# Minibinder mutations against an archaeal ACT domain protein

A binder for this site has to cover nonpolar surface while accommodating the charged side chains scattered around it. The target is an ACT domain-containing protein from Archaea, possibly one domain of a longer chain, and the site spans helix, strand and loop.

Target sequence: MKTVTIVTEDRVGLLADVSGILGDNRINISSISAEAHGKTSVLNIVTDNPAKAKAVLKKAGYDVSDFEMVVVRLKNKAGELARFTRELAENGVDIRNAYQFPADRGEAVFGFETSNVPKAKKVVASFS

Starting 63-residue minibinder: MKKIEITKEELDELIKKAEEKGNPKAKTILRGYKLMIENNIEFTEEEAKEFQKEIDEIRKELS

Backbone model:
Amino acid sequence: MKTVTIVTEDRVGLLADVSGILGDNRINISSISAEAHGKTSVLNIVTDNPAKAKAVLKKAGYDVSDFEMVVVRLKNKAGELARFTRELAENGVDIRNAYQFPADRGEAVFGFETSNVPKAKKVVASFS
Amino acid sequence: MKKIEITKEELDELIKKAEEKGNPKAKTILRGYKLMIENNIEFTEEEAKEFQKEIDEIRKELS
């Protein structure tokens, strides 16, 4: 089982639409979760056929990643991002790749690819 | 407002050195700075001094 991730604009019916596409293509889903971060939604999909899931969702117009993305919403200032990434480093959490996503004014939303998703999520949960 | 004195190109080189030397903490910190520069984030004078000192220490550590 592997996780594929969609990051897209949050909207009503997003989860149902994504689930429907996968079901129409007979892709087994072990779990699917959605997190809203202001105007951005992150869907994590656990499936036994990640290549097909990525292909059909990409064809439907979604940006799809081959990894579980850890997302944080910060006040839009440099000190907050620096403090967060230092906290990841202090907890032994690597950043393989980082991405910025659309956010409400005065905020920034960043996604991270890491080898230690559970630890990264704990850092996000305790960060404030 | 001030900017940190480092380019995206130098950051990429330092990130590669951190990976080669097995220094994941430095790699994580440098990727954070790269993200800040890519998003044109400006710093207070105090932040710029602090961040520049950290970058200079990492340069020295990786040299």

All structures and outcomes here are computational predictions, and none has been tested experimentally. Each round mutates the best design so far, the incumbent, and is compared with it. The first incumbent is the starting design, which cannot be placed reliably on the target. Mutated positions always belong to the binder.

## Round 1: Thr28 to Leu

Thr28 to Leu, in helix 2, is disfavored by the calculation. A larger, nonpolar side chain replaces a small polar one, but the binder's placement stays uncertain.

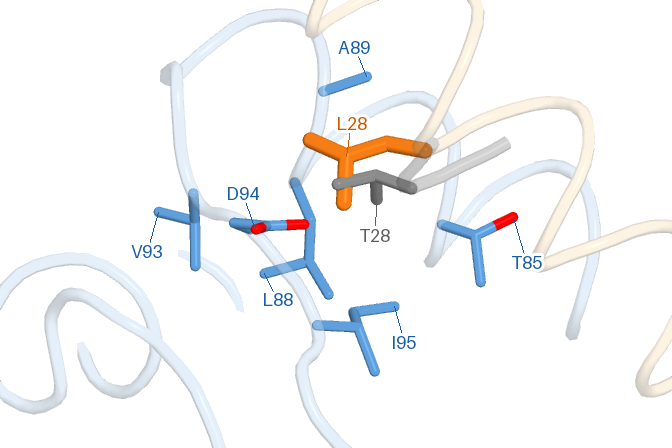
Thr28 to Leu with target Thr85, Leu88, Ala89 and Ile95; close-ups show old side chains gray, new ones orange and target residues blue. Here and below, any dashes link polar atoms that lie close in one sampled model; a bond that most other predictions lack is treated as absent in the text.

## Round 2: Leu35 to Pro

Leu35 to Pro is predicted to be harmful. Proline lacks a backbone amide hydrogen and may disrupt helix 2, though neither version has a dependable pose to confirm this.

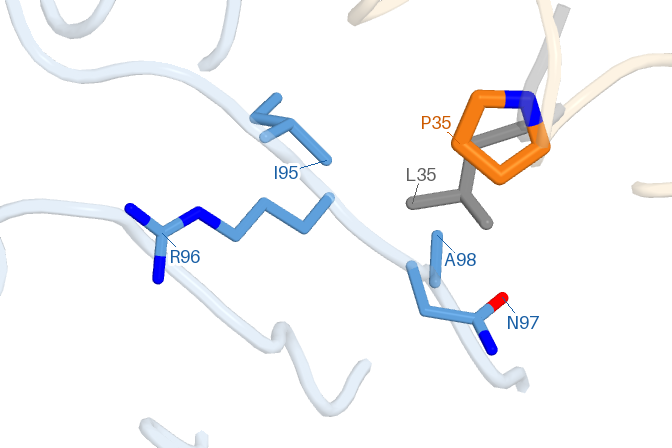
Leu35 to Pro with target Ile95 to Ala98, the old binder overlaid on the new pose.

## Round 3: Leu35 to Trp

Leu35 to Trp is inferior by the score. The bulky indole offers more nonpolar surface, yet no defined interface emerges.

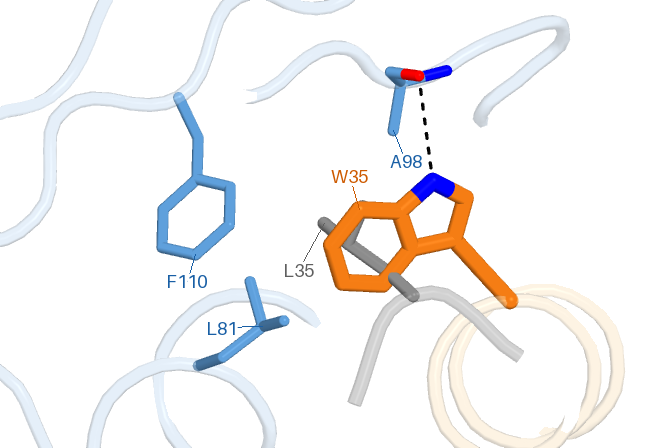
Leu35 to Trp with target Leu81, Ala98 and Phe110.

## Round 4: Gly32 to Leu

For Gly32 to Leu, the predicted effect is negative. Leucine usually suits a helix better than glycine but needs more room; the uncertain pose leaves the cause open.

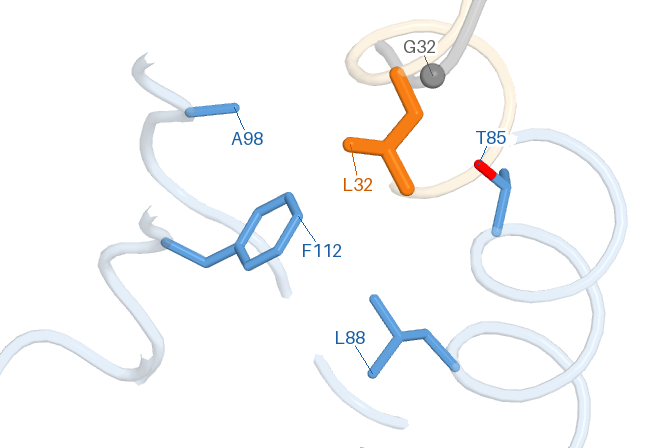
Gly32 to Leu with target Thr85, Leu88, Ala98 and Phe112.

## Round 5: Tyr33 to Asn

The calculation disfavors Tyr33 to Asn. Helix 2 trades an aromatic ring for a small amide, with no trustworthy contacts before or after.

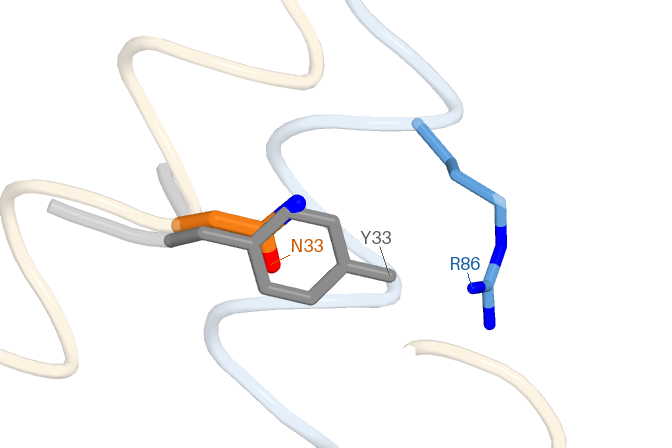
Tyr33 to Asn with target Arg86.

## Round 6: Tyr33 to Trp

Tyr33 to Trp is predicted to be harmful. Enlarging the ring, like removing it, leaves the binder's position unresolved.

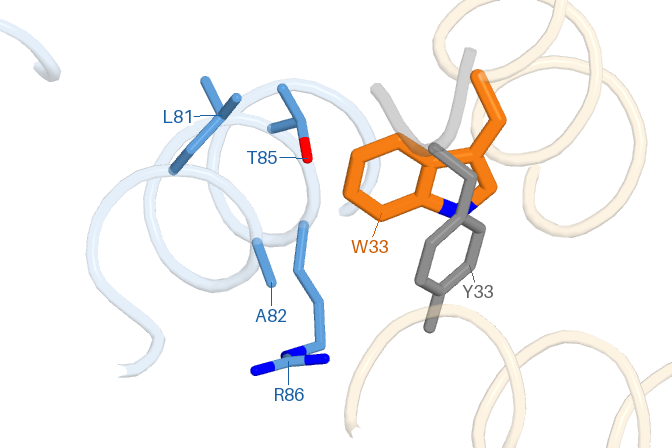
Tyr33 to Trp with target Leu81, Ala82, Thr85 and Arg86.

## Round 7: Met36 to Ile and Glu50 to Trp

Met36 to Ile with Glu50 to Trp is about level by the score. Helix 2 gains a branched side chain and helix 3 swaps a charge for a ring, without settling the pose. Neither is kept.

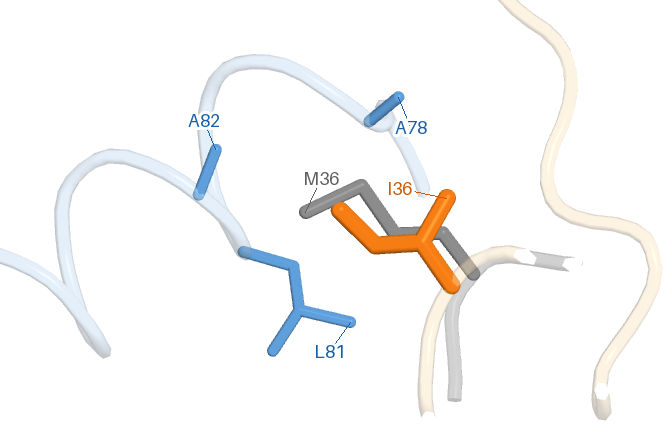
Met36 to Ile with target Ala78, Leu81 and Ala82.

## Round 8: Phe51 to Tyr and Glu54 to Lys

Phe51 to Tyr with Glu54 to Lys has a negative predicted effect. Helix 3 acquires a hydroxyl and a reversed charge, whose effects cannot be separated, and placement remains unreliable.

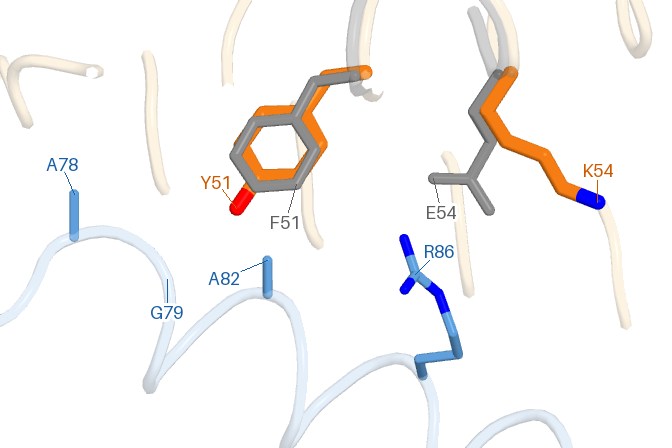
Phe51 to Tyr and Glu54 to Lys with target Ala78, Gly79, Ala82 and Arg86.

## Round 9: Thr28 to Ser

Thr28 to Ser is inferior by the score. Serine keeps the hydroxyl and drops a methyl group, but no credible contacts are available to explain the decline.

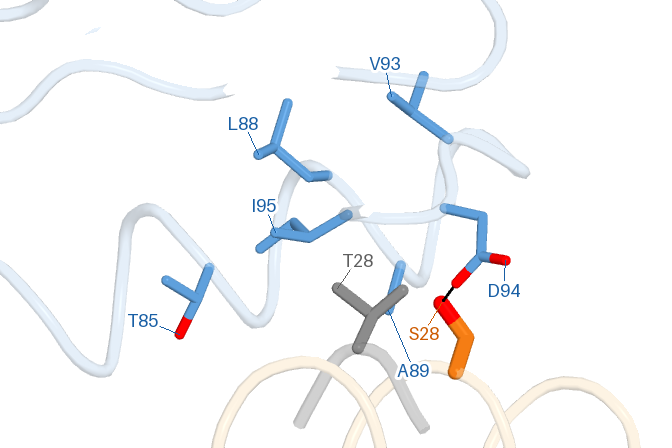
Thr28 to Ser with target Thr85, Leu88, Ala89 and Ile95.

## Round 10: Leu35 to Tyr and Glu54 to Asp

Together, Leu35 to Tyr and Glu54 to Asp are predicted to be harmless but no help. The added ring and shortened acid leave the pose undefined, and the starting design remains the incumbent.

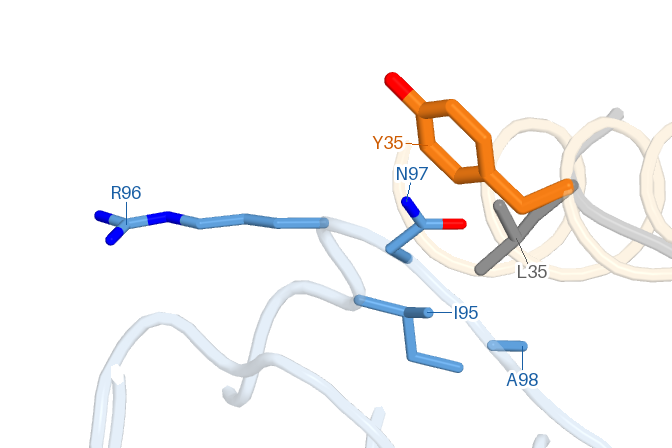
Leu35 to Tyr with target Ile95 to Ala98, the old binder overlaid on the new pose.

## Round 11: Pro24 to Ile

Pro24 to Ile is strongly favored by the calculation and carries forward. The binder now has a defined pose, with Ile24 in helix 2 resting against the target loop at Gly92 and Asp94. A branched nonpolar side chain plausibly fits the surface that glycine leaves open, and removing proline may also adjust the helix backbone.

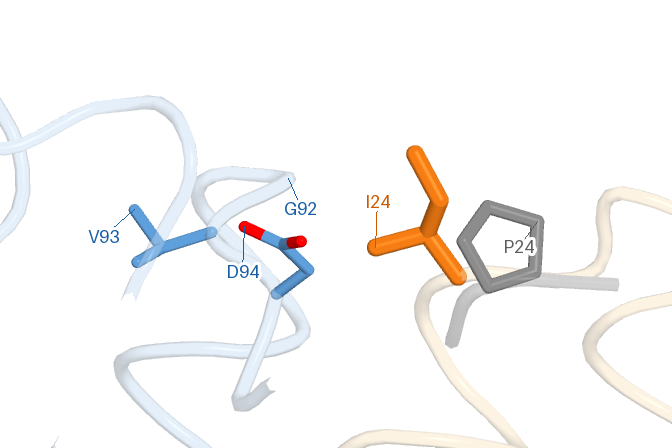
Pro24 to Ile with target Gly92, Val93 and Asp94.

## Round 12: Thr28 to Ala

Thr28 to Ala is far inferior by the score. In the incumbent, Thr28 contacts target Leu88, Ala89 and Ile95 and hydrogen-bonds to the Val93 backbone. Alanine cannot make that side-chain bond, and the pose becomes unreliable, suggesting that this particular design depends on the threonine.

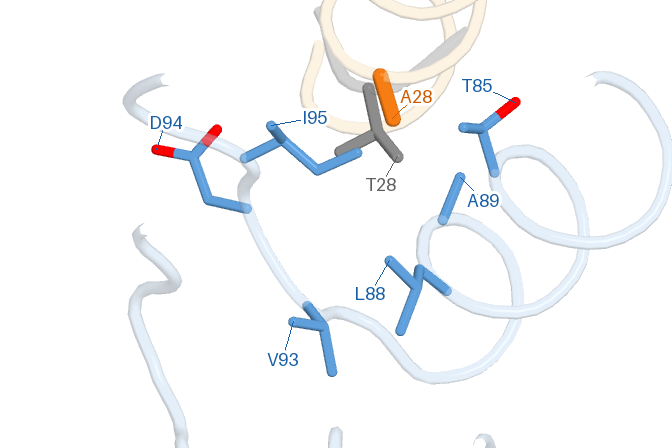
Thr28 to Ala with target Leu88, Ala89, Val93 and Ile95.

## Round 13: Phe51 to Asn and Ile58 to Phe

The predicted effect of Phe51 to Asn with Ile58 to Phe is strongly negative. Phe51 covers target Ala78 and Ala82, whereas Ile58 has no consistent target contact, and the mutant loses its defined pose. A small amide is probably a poor cover for those alanines, although Phe58 may share the blame.

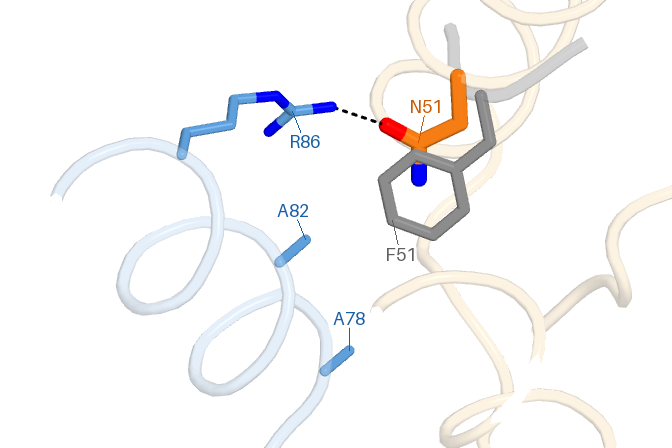
Phe51 to Asn with target Ala78, Ala82 and Arg86.

## Round 14: Arg31 to Phe

Arg31 to Phe is essentially neutral by the score and is not kept. Arg31 lies against target Ile95 and Arg96 and hydrogen-bonds to their backbone; phenylalanine gives up those bonds and touches Ile95 and Ala98. Binder Lys27 gains a salt bridge with target Asp94 and a hydrogen bond to the Ile95 backbone, while binder Leu35 reaches target Phe112. Gains and losses appear to cancel.

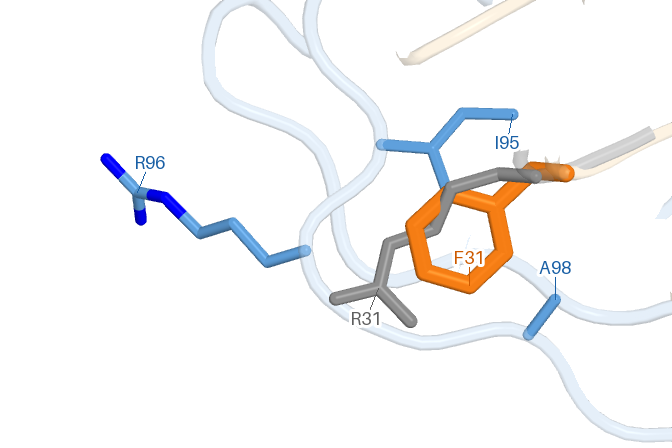
Arg31 to Phe with target Ile95, Arg96 and Ala98.

## Round 15: Thr28 to Ala and Ile41 to Met

Thr28 to Ala with Ile41 to Met is predicted to be helpful, and both join Ile24 in the incumbent. Ala28 retains target Ala89 and Ile95 but loses Leu88 and the Val93 hydrogen bond. In the binder's loop, Met41 keeps isoleucine's contacts with target Lys77, Ala78 and Phe110 and extends to Asn76 and Leu81. The Lys27–Asp94 salt bridge and Leu35–Phe112 contact also appear.

Ala28 alone fared badly on the same parent in round 12, so Met41 makes the difference between those variants. Its longer, flexible chain may anchor the loop well enough to make threonine dispensable.

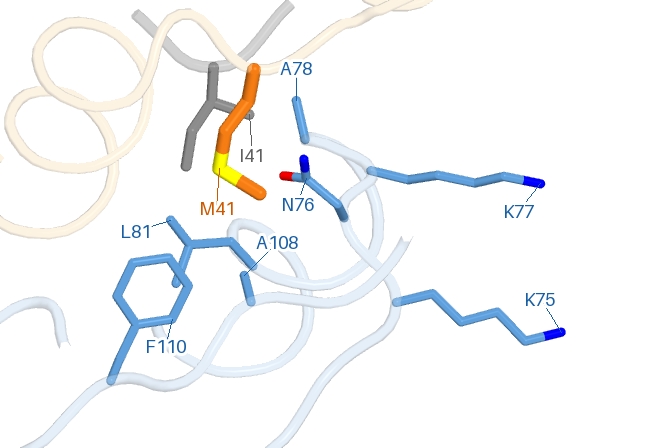
Ile41 to Met with target Asn76, Lys77, Ala78, Leu81 and Phe110.

## Round 16: Arg31 to Phe

On this incumbent, Arg31 to Phe is superior by the score and is retained. Arginine's hydrogen bonds to the target backbone again disappear, as does a backbone hydrogen bond between binder Glu42 and target Ala78. The ring, however, now lies along target Ile95, Arg96, Asn97 and Ala98. This broader coverage of the strand may explain the contrast with round 14, and it shows why a mutation is worth retesting once other positions change.

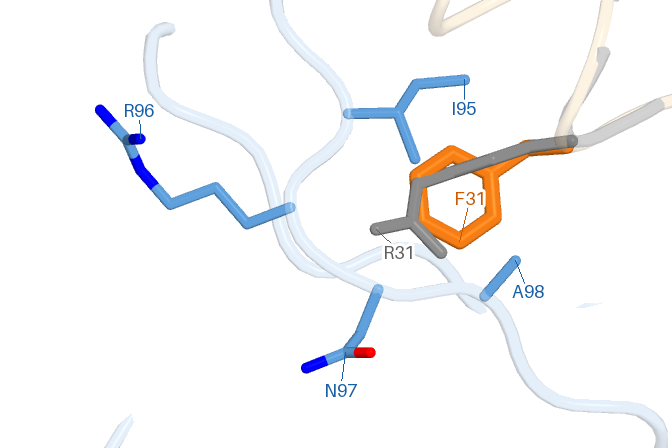
Arg31 to Phe with target Ile95, Arg96, Asn97 and Ala98.

## Round 17: Met1 to Gly and Met36 to Ile

The calculation favors Met1 to Gly with Met36 to Ile, and both carry forward. Position 1 makes no consistent target contact in either form. Ile36 keeps methionine's contacts with target Ala78 and Leu81 but gives up Ala82.

Elsewhere, binder Ile29 meets target Ala89, and binder Glu42 forms a salt bridge with target Lys77 and regains its backbone bond to Ala78. Binder Asn39 loses its hydrogen bond to target Asn76 and its contact with Phe110. The binder may be reseating itself, but neither mutation can be credited alone.

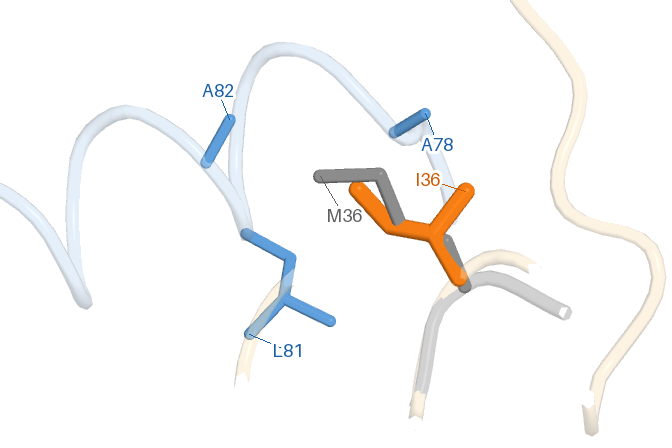
Met36 to Ile with target Ala78, Leu81 and Ala82.

## Round 18: Phe51 to Leu

Phe51 to Leu is predicted to be very harmful. The ring's contacts with target Ala78 and Ala82 vanish, and leucine only grazes Arg86. The Ile29–Ala89 contact and Glu42–Lys77 salt bridge are also lost. Nonpolar character alone seems insufficient: the ring's reach and flat face are probably needed to cover these small residues.

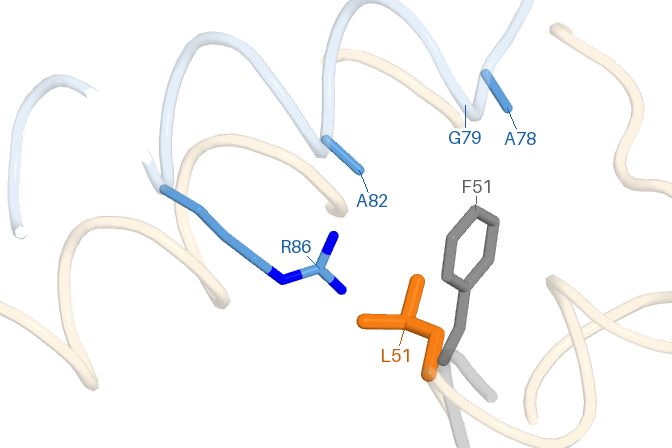
Phe51 to Leu with target Ala78, Gly79, Ala82 and Arg86.

## Round 19: Ile24 to Val

Ile24 to Val is predicted to be harmless, with no clear gain, so isoleucine stays. Valine makes the same contacts with target Gly92 and Asp94, suggesting that isoleucine's extra carbon matters little.

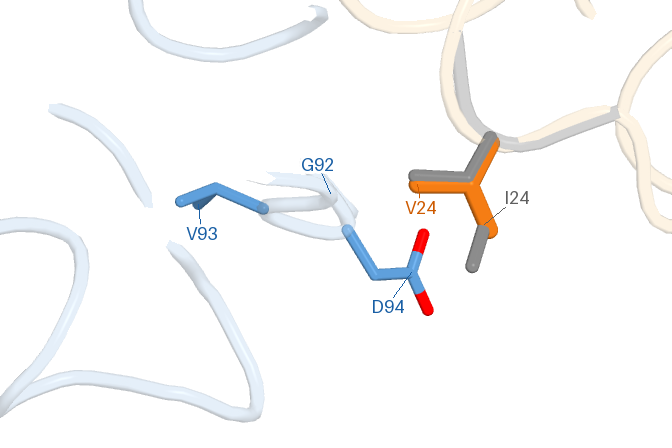
Ile24 to Val with target Gly92, Val93 and Asp94.

## The resulting design

The best design overall comes from round 17 and carries Gly1, Ile24, Ala28, Phe31, Ile36 and Met41. It is far superior to the start by the score, and its interface is predicted with confidence.

Final sequence: GKKIEITKEELDELIKKAEEKGNIKAKAILFGYKLIIENNMEFTEEEAKEFQKEIDEIRKELS

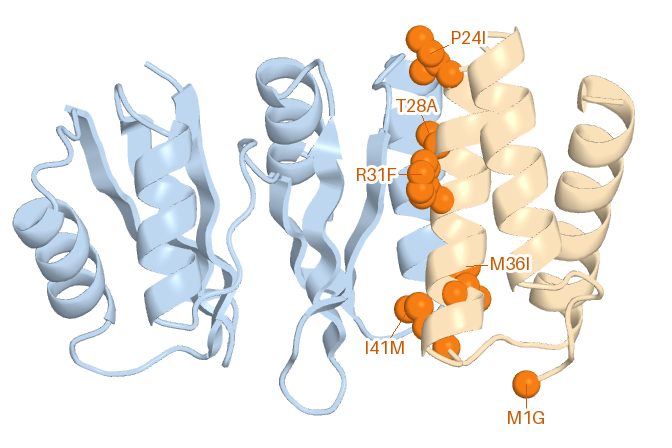
The final complex, with the target pale blue, the binder pale orange and side chains that differ from the start as orange spheres.

## What this target asks of a binder

The predictions favor a largely nonpolar face on helix 2. Position 24 suits isoleucine or valine against target Gly92 and Asp94, and binder Ala28 and Ile29 meet target Ala89. Phenylalanine at 31 covers the target from Ile95 to Ala98, an advantage seen only with Ala28 and Met41 present. Binder Leu35, Ile36 and the flexible Met41 surround target Leu81, with Leu35 and Met41 also reaching Phe110. On helix 3, the calculation favors keeping phenylalanine at 51 over target Ala78 and Ala82.

Complementary charges complete the modelled interface, although their individual contributions are not isolated: binder Lys25, Lys27, Glu42 and Glu54 pair with target Glu90, Asp94, Lys77 and Arg86, respectively. Binder Glu19 sits near the like-charged target Asp94, a possible repulsion that remains untested.

The predictions argue against proline at 24, smaller side chains at 51, and alanine at 28 without the support of Met41. The disfavored mutations at 32, 33 and 35 are weaker warnings, because they were assessed before the binder had a defined pose.